The target is a DUF3194 domain-containing protein from Thermocladium.

Target sequence: MVPLGQERPPAEAELSRIIEIASKATADFIVSKVPRDFLEGFNVNIEVMDPQSLLISVDVDVEVTDGDAKSLADEASQYCLNILDSLISMHLRGQLDGRSDSEIIGSIQEESRGSGGSSPKP

Starting minibinder: QKRVFVERYRYTLPPSLSENGLRRIVIVETTEEIIIDGDGIRIRYRIRIIISFKGSSSSSAAIVYNINEEEYYNSKKEEEEEQ

Structure prediction before any mutation:
């Protein structure tokens, strides 16, 4: 009753991939928003505290010599939450396997722009 | 002569729906530090958000990913060298 099939990724491995994608995308976002000379440091930490209920902690920490650290951190955390919303939705539908991280992020960013099939009807 | 000003807030946001209605924000904690020294002014802002996406809870092992500025740029260097 216990076959040793290793063809499917375990749920924990997929959740680990999800938080890695979201963390890296959030880091890319932070770096894109402020000149490197102004960015003293940042840290992005995402923790799945309970995989069954999908209780997740997002921790964004930025330090700048000039500019609005609060706005940067607020924007980065909101970006991270939006990425997580999409990744969790894809996870629940079983749609992450077979795609590269770049393809996943690219599709999510296009979705948030909402430009597909734009025929606004007055 | 280093001066550090720290403010901390903790609050629960009112219930709000994500675009998909999948998440509930449980706790938000923020910390702002203003560091003034001989090198000038640095501002550090930290925000921690705890979110529940499904609403049920059970005990389990944590799954964690962390990336900081140094690791970010080191990974970019390695990618360039690996062509």
């Amino acid at each position: 009753m216990v076959p040793l099939g290793q063809e499917r990724p375990p749920a924990e491995a997929e959740l680990s991939r999800i938080i890695e994608i979201a963390s890296k995308a959030t880091a890319d976002f932070i770096v894109s928003k402020v000149p490197r000379d102004f960015l003293e440091g940042f840290n992005v930490n995402i923790e799945v505290m309970d995989p069954q209920s999908l209780l997740i902690s997002v921790d964004v920490d930025v330090e700048v010599t000039d500019g609005d650290a609060k706005s940067l951190a607020d924007e980065a955390s909101q970006y991270c939450l939006n990425i997580l919303d999409s990744l969790i939705s894809m996870h629940l539908r079983g749609q992450l396997d077979g795609r590269s991280d770049s393809e996943i992020i690219g599709s999510i960013q296009e979705e948030s722009r909402g430009s597909g099939g734009s025929s606004p009807k007055p | 002569q280093k001066r550090v000003f720290v403010e901390r807030y903790r609050y629960t946001l009112p219930p709000s729906l994500s675009e998909n209605g999948l998440r509930r924000i449980v706790i938000v904690e923020t910390t702002e530090e203003i560091i003034i020294d001989g090198d000038g002014i640095r501002i550090r802002y930290r925000i921690r958000i705890i979110i529940s996406f499904k609403g049920s809870s059970s005990s389990s092992a944590a799954i964690v990913y962390n990336i900081n500025e140094e690791e970010y740029y080191n990974s970019k260097k390695e990618e360039e060298e690996e062509q």

Every structure and every effect on binding described here comes from computational prediction, and none has been measured.

What happens when the binder takes L22Q and S60A in its loops, plus V64S in its fourth strand?

Result: Predicted affinity rises, and this mutant becomes the working design. Leu22 lay against the target's Ser89, whereas Gln22 rests on the target's Asp85 and hydrogen-bonds to its backbone. Ala60 hardly reaches the target, and Ser64 meets the target's Glu47 as valine did. The new hydrogen bond may help, but no swap can be credited alone.

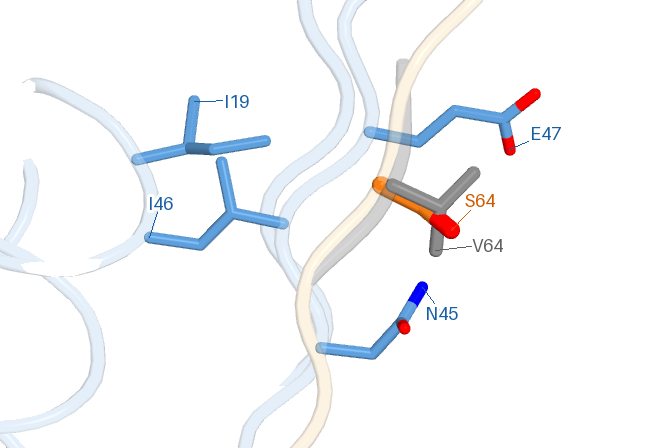
V64S beside the target's Asn45, Ile46 and Glu47, with the old side chain gray, the new one orange and target residues blue. These views use one predicted model apiece and draw its polar contacts as dashes; a bond that most other predictions lack is treated as absent in the text.

How does the binder respond to R48N in its third strand and A62E in a loop?

Result: It is predicted to bind worse. Asn48 keeps arginine's hydrogen bond to the target's Ser57 and adds one to the backbone of Val58, but gives up contact with Asp59. Glu62 brings a negative charge close to the target's Glu47. Both swaps make the binder more negative beside acidic residues, a plausible cost.

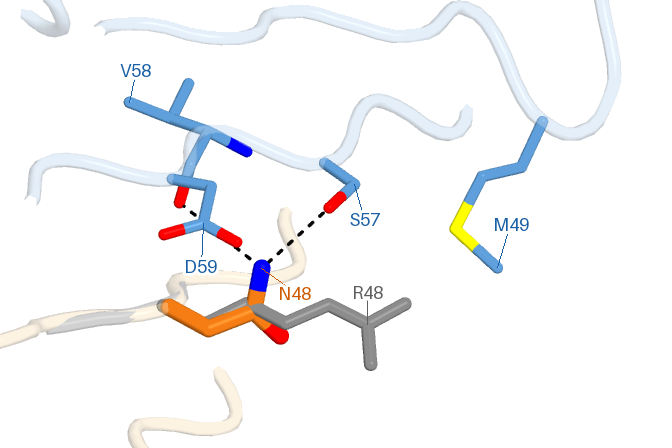
R48N with the target's Ser57, Val58 and Asp59.

What about S59T in a loop, with Y65K in the fourth strand?

Result: Predicted affinity falls. Ser59 nestled against the target's Glu12 and Pro51, while Thr59 only grazes Gln52. Lys65 retains the backbone bond to the target's Ile46 and still meets Ile19 and Glu20, but loses Ser23. A flexible lysine may cover this helix less well than a broad ring.

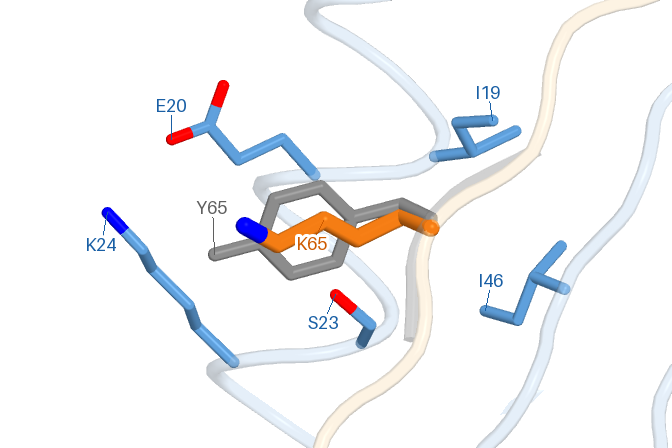
Y65K with the target's Ile19, Glu20, Ser23 and Ile46.

Further along that strand, what does I67R do?

Result: The mutant is a poorer predicted binder. The backbone bond to the target's Val44 and the contact with Ala27 survive, but the side chain trades the target's Ser23 for Lys24. Arginine there puts two positive charges together, which probably suits the site less than compact, nonpolar isoleucine.

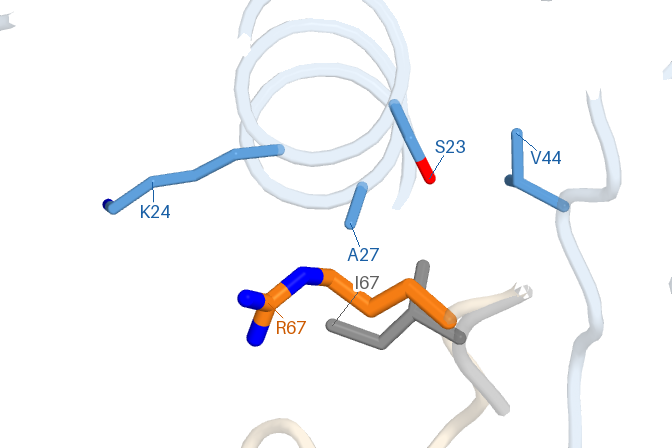
I67R with the target's Ser23, Lys24, Ala27 and Val44.

Suppose two rings on the third strand change, through Y45F and F53W?

Result: The pair lowers predicted affinity. Phe45 keeps tyrosine's contacts with the target's Ala69, Lys70 and Ala73. Trp53 still occupies the nonpolar patch formed by the target's Leu54, Ile56, Leu84 and Ile88, and adds hydrogen bonds to Asp85 and the backbone of Ser53. A few contacts fade elsewhere, but nothing clearly explains the decline.

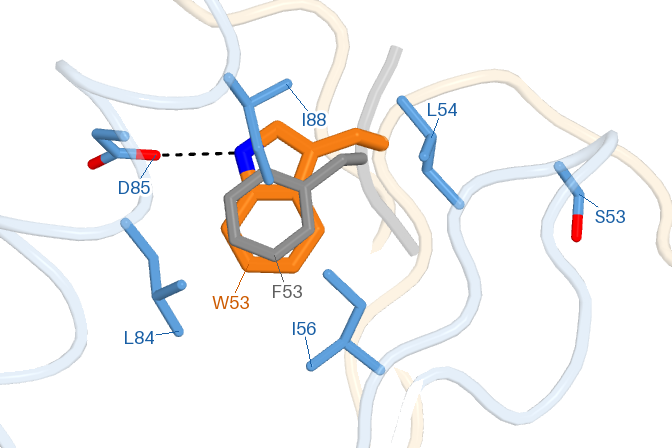
F53W among the target's Leu54, Ile56, Leu84, Asp85 and Ile88.

What follows from I50E and I51S in that strand, with K54R just beyond it?

Result: This mutant is predicted to bind worse. Glu50 keeps the target's Met49 but loses Leu55. Ser51 preserves the backbone bond to the target's Ile56, yet no longer reaches Val58 or Leu81. Arg54, like lysine, stays at the fringe. Lost hydrophobic contact is the likeliest cause.

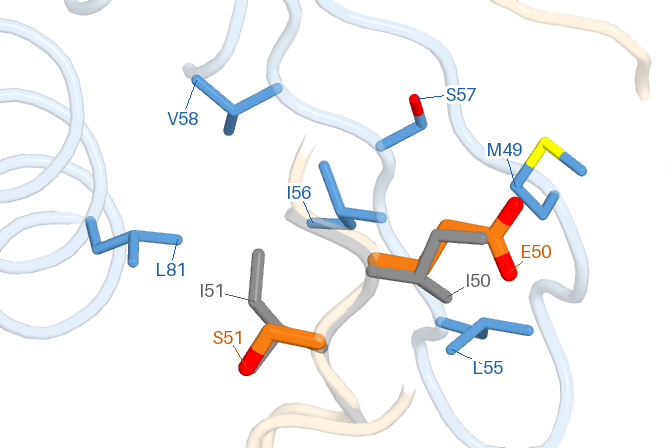
I51S and I50E with the target's Met49, Leu55, Val58 and Leu81.

How do the larger side chains of I50W and the loop swap A61I fare?

Result: Predicted affinity drops. Trp50 lies on the target's Ser57 instead of Met49 and Leu55, while Ile61, replacing an alanine that scarcely made contact, reaches Met49. Trading nonpolar partners for a small polar one may be a poor use of tryptophan, though either swap could be responsible.

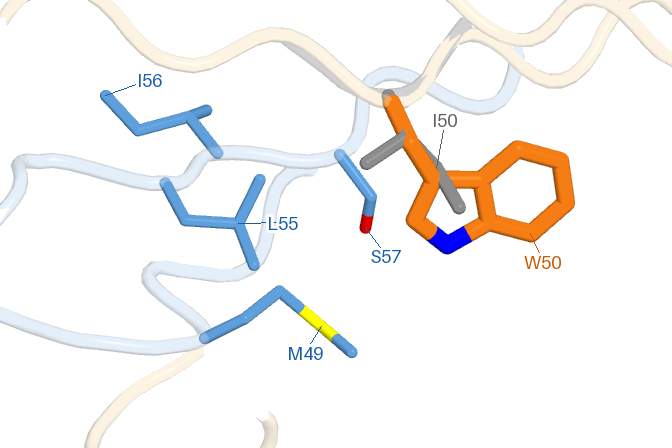
I50W with the target's Met49, Leu55 and Ser57.

What if Y65K is combined with N68S on the fourth strand and Y72L in the helix?

Result: The combination makes a poorer predicted binder. None of the three new residues holds a consistent contact. Asn68 was marginal, but Tyr65 had covered the target's Ile19, Glu20 and Ser23, and Tyr72 had met Ala27, Val31 and Phe42 while hydrogen-bonding to Asp28. Even the backbone bond at position 65 goes, suggesting that this flank loosens without its two rings.

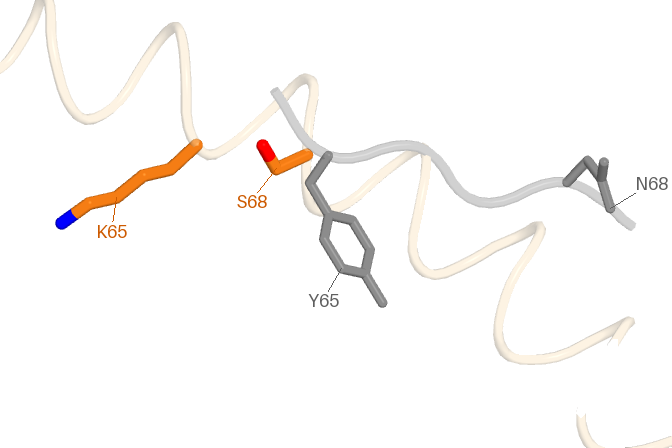
Y65K and N68S, with the old binder laid onto the new pose and no target residue close enough to draw.

Back on the third strand, what does F53M do?

Result: Predicted affinity is about unchanged, so Phe53 stays. Methionine keeps the backbone bond to the target's Leu54 and the side-chain contacts with Leu54, Ile56, Asp85 and Ile88, losing only Leu84. The patch apparently accepts a flexible nonpolar chain in place of a ring.

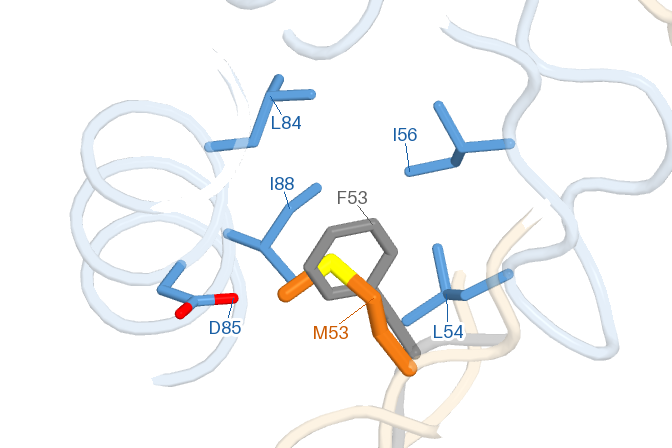
F53M among the target's Leu54, Ile56, Leu84, Asp85 and Ile88.

And Y73Q, in the binder's helix?

Result: The mutant is predicted to bind about as well, and the swap is not kept. Tyr73 leaned on the target's Val31 and Arg36, while glutamine finds no lasting partner. Those contacts seem to contribute little, or a new hydrogen bond from the binder's Glu69 to the backbone of the target's Gly41 offsets their loss.

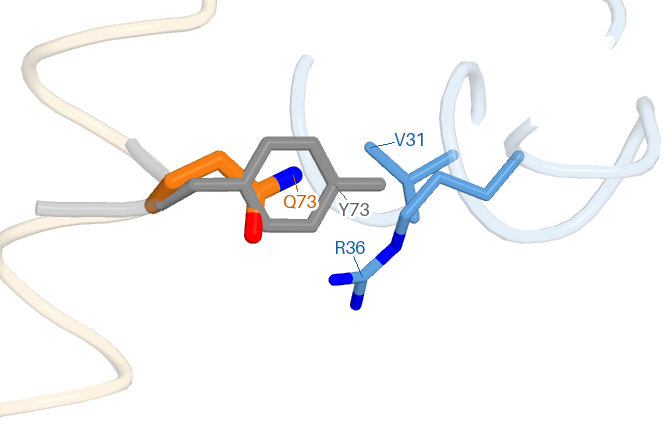
Y73Q with the target's Val31 and Arg36.

What does E69M do, one turn earlier in that helix?

Result: It gives a better predicted binder and joins the working design. Met69 keeps glutamate's contacts with the target's Gly41 and Phe42, including the backbone bond to Phe42, and also reaches Leu39. An uncharged, oily chain probably suits these neighbors better, and it removes a negative charge near the target's Glu40.

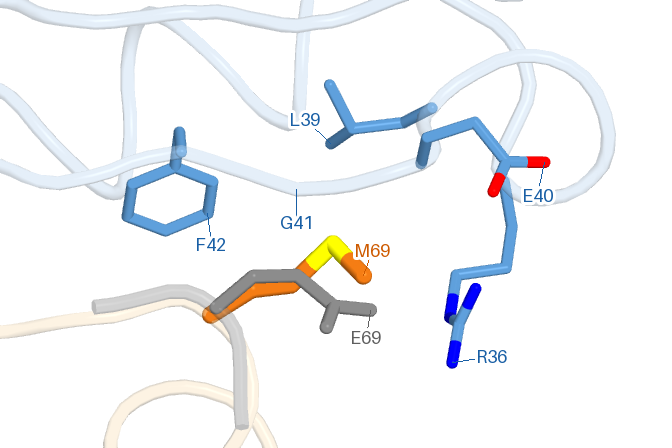
E69M with the target's Leu39, Glu40, Gly41 and Phe42.

What comes of R23T in the second strand, together with F53Y and Y73D?

Result: Predicted affinity falls sharply. Arg23 lay against the target's Leu81 and formed a salt bridge with Asp85, and threonine does neither. Tyr53 gains a hydrogen bond to the target's Asp85 but loses Leu84, while Asp73 gives up Val31 and forms a salt bridge with the target's Arg36. The missing arginine is one suspect among three swaps.

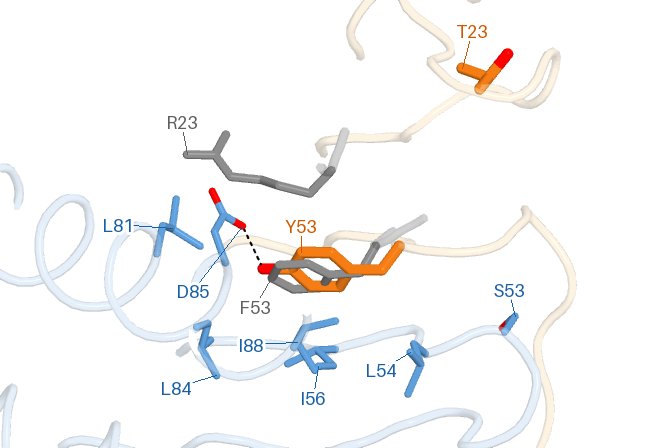
F53Y and R23T with the target's Leu54, Leu81, Leu84, Asp85 and Ile88.

What if position 23 changes alone and keeps its charge, with R23K?

Result: The mutant is predicted to bind far worse. Lysine holds on to neither the target's Asp85 nor Leu81, so positive charge alone is not enough. Arginine's reach and its flat, hydrogen-bonding tip probably matter, and their loss could also account for much of the previous decline.

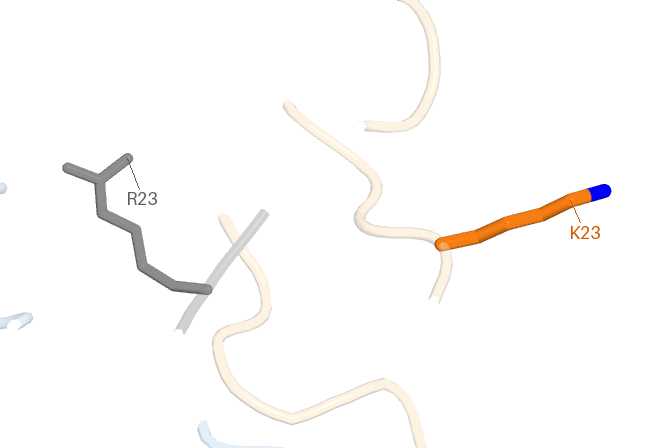
R23K, with the old binder laid onto the new pose and no target residue near enough to draw.

How does I51L, in the third strand, compare?

Result: Predicted affinity holds about level, and Ile51 stays. Leucine keeps the backbone bond to the target's Ile56 and the contact with Leu81, while its side chain shifts from Val58 to Ile56. One nonpolar contact seems simply to replace another.

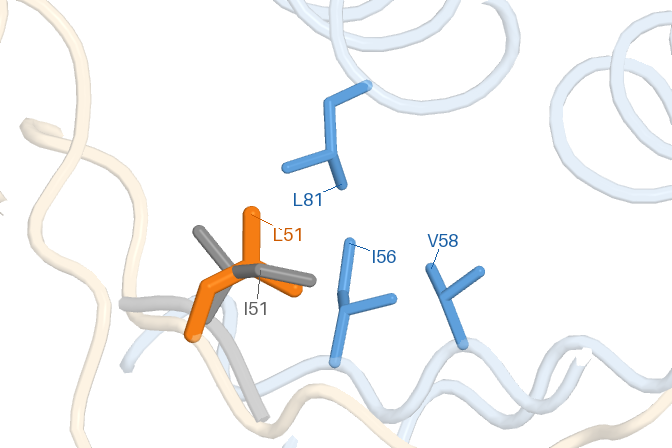
I51L with the target's Ile56, Val58 and Leu81.

What happens with I25L in the second strand, plus R44H and F53H in the third?

Result: This is a much poorer predicted binder. Ile25 only brushed the target's Leu81, and leucine makes no stable contact. His44 loses arginine's salt bridge to the target's Asp61, although the binder's Arg46 picks one up. His53 abandons the target's Ile56, Leu84, Asp85 and Ile88. Uncovering that largely nonpolar patch is a likely cost, though the swaps cannot be separated.

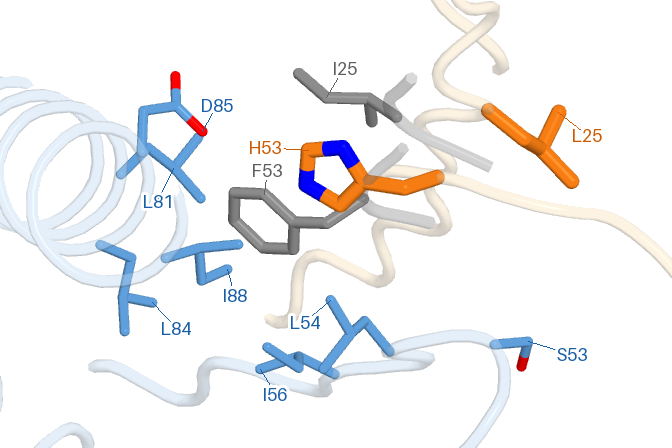
F53H and I25L with the target's Leu54, Ile56, Leu81, Leu84 and Ile88.

What does S52D do in the third strand?

Result: Predicted affinity falls steeply. Ser52 only skimmed the target, whereas aspartate presses against the target's Leu55. Meanwhile the binder's Phe53 loses the target's Leu84, and its Ser59 loses Ala11 and Glu12. A charge against leucine may be unfavorable, and aspartate is a poor strand former, but the contacts do not fully explain so large a fall.

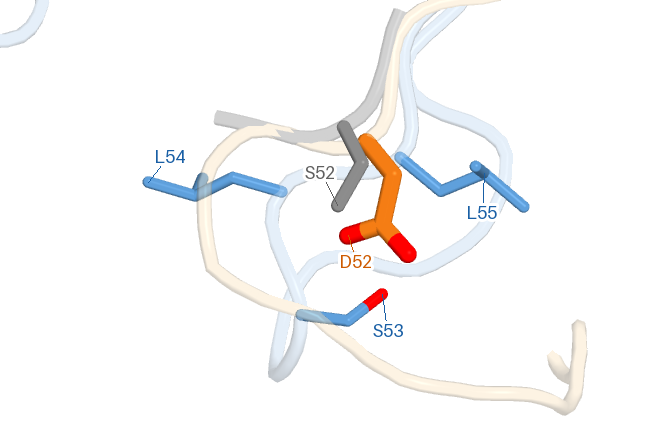
S52D with the target's Ser53, Leu54 and Leu55.

What if I51L is paired with I43T, near the other end of the strand?

Result: The mutant is predicted to bind better and becomes the working design. Ile43 rested on the target's Ala69. Thr43 keeps the backbone bond to the target's Val64 and adds hydrogen bonds to the backbone of Gly67 and Ala69, while the binder's Ile41 now pairs with the target's Asp66. Leu51 behaves as it did alone, when it made little difference, so threonine's hydroxyl probably supplies the gain.

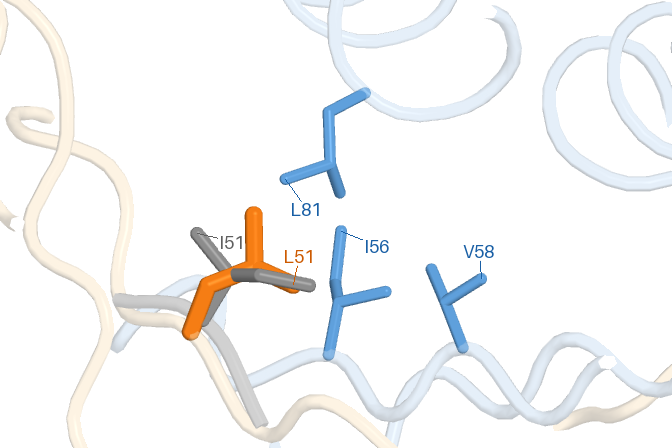
I51L, here made alongside I43T, with the target's Ile56, Val58 and Leu81.

How do R42H in the third strand and I63A in the fourth fare?

Result: Predicted affinity declines. His42 hydrogen-bonds to the target's Glu40 but forfeits arginine's salt bridge with Glu63. Ala63 keeps the backbone bond to the target's Val48, yet its side chain meets only Ser16, where isoleucine also reached Glu12, Leu15, Ile19 and Val48. Either the lost bridge or the emptied space could be to blame.

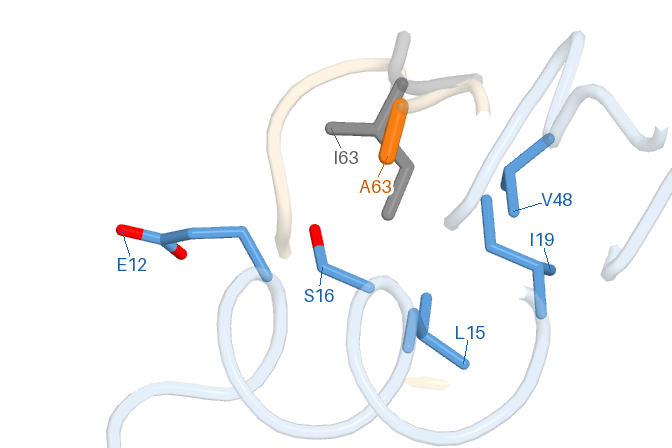
I63A with the target's Glu12, Leu15, Ser16, Ile19 and Val48.

The best design carries L22Q, I43T, I51L, S60A, V64S and E69M, and is predicted to bind far better than the start.

Final sequence: QKRVFVERYRYTLPPSLSENGQRRIVIVETTEEIIIDGDGIRTRYRIRIILSFKGSSSSAAAISYNINMEEYYNSKKEEEEEQ

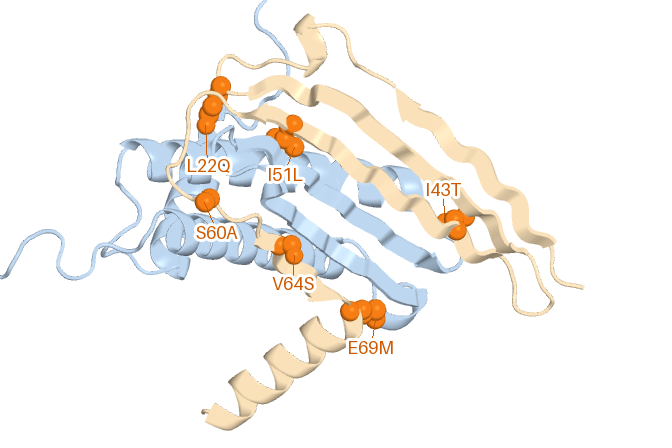
The whole final complex, with the target pale blue, the binder pale orange and side chains that differ from the start as orange spheres.

So what does this target want from a binder? The predictions favor two strands paired with its exposed sheet edges: binder positions 41 to 53 along the target's Leu54 to Asp66, and positions 63 to 69 along its Phe42 to Val48.

On that framework, they favor nonpolar side chains: isoleucine at 50, 63 and 67, leucine or isoleucine at 51, phenylalanine or methionine at 53, and methionine at 69. Tyrosines at 65 and 72 cover the target's long first helix, while Tyr73 appears dispensable. The best-supported polar choices are arginine at 23, facing the target's Asp85, and threonine at 43, bonding to target backbone. Arginines at 42, 44, 46 and 48 complement the target's acidic strand, though the evidence for them, as for Gln22, Ile50, Ile63 and the tyrosines at 65 and 72, comes from contacts and combined swaps.

The predictions disfavor replacing Arg23, even with lysine, putting aspartate at 52 or arginine at 67, and, less certainly, adding negative charge near the target's Glu47 or making the nonpolar anchors smaller or more polar.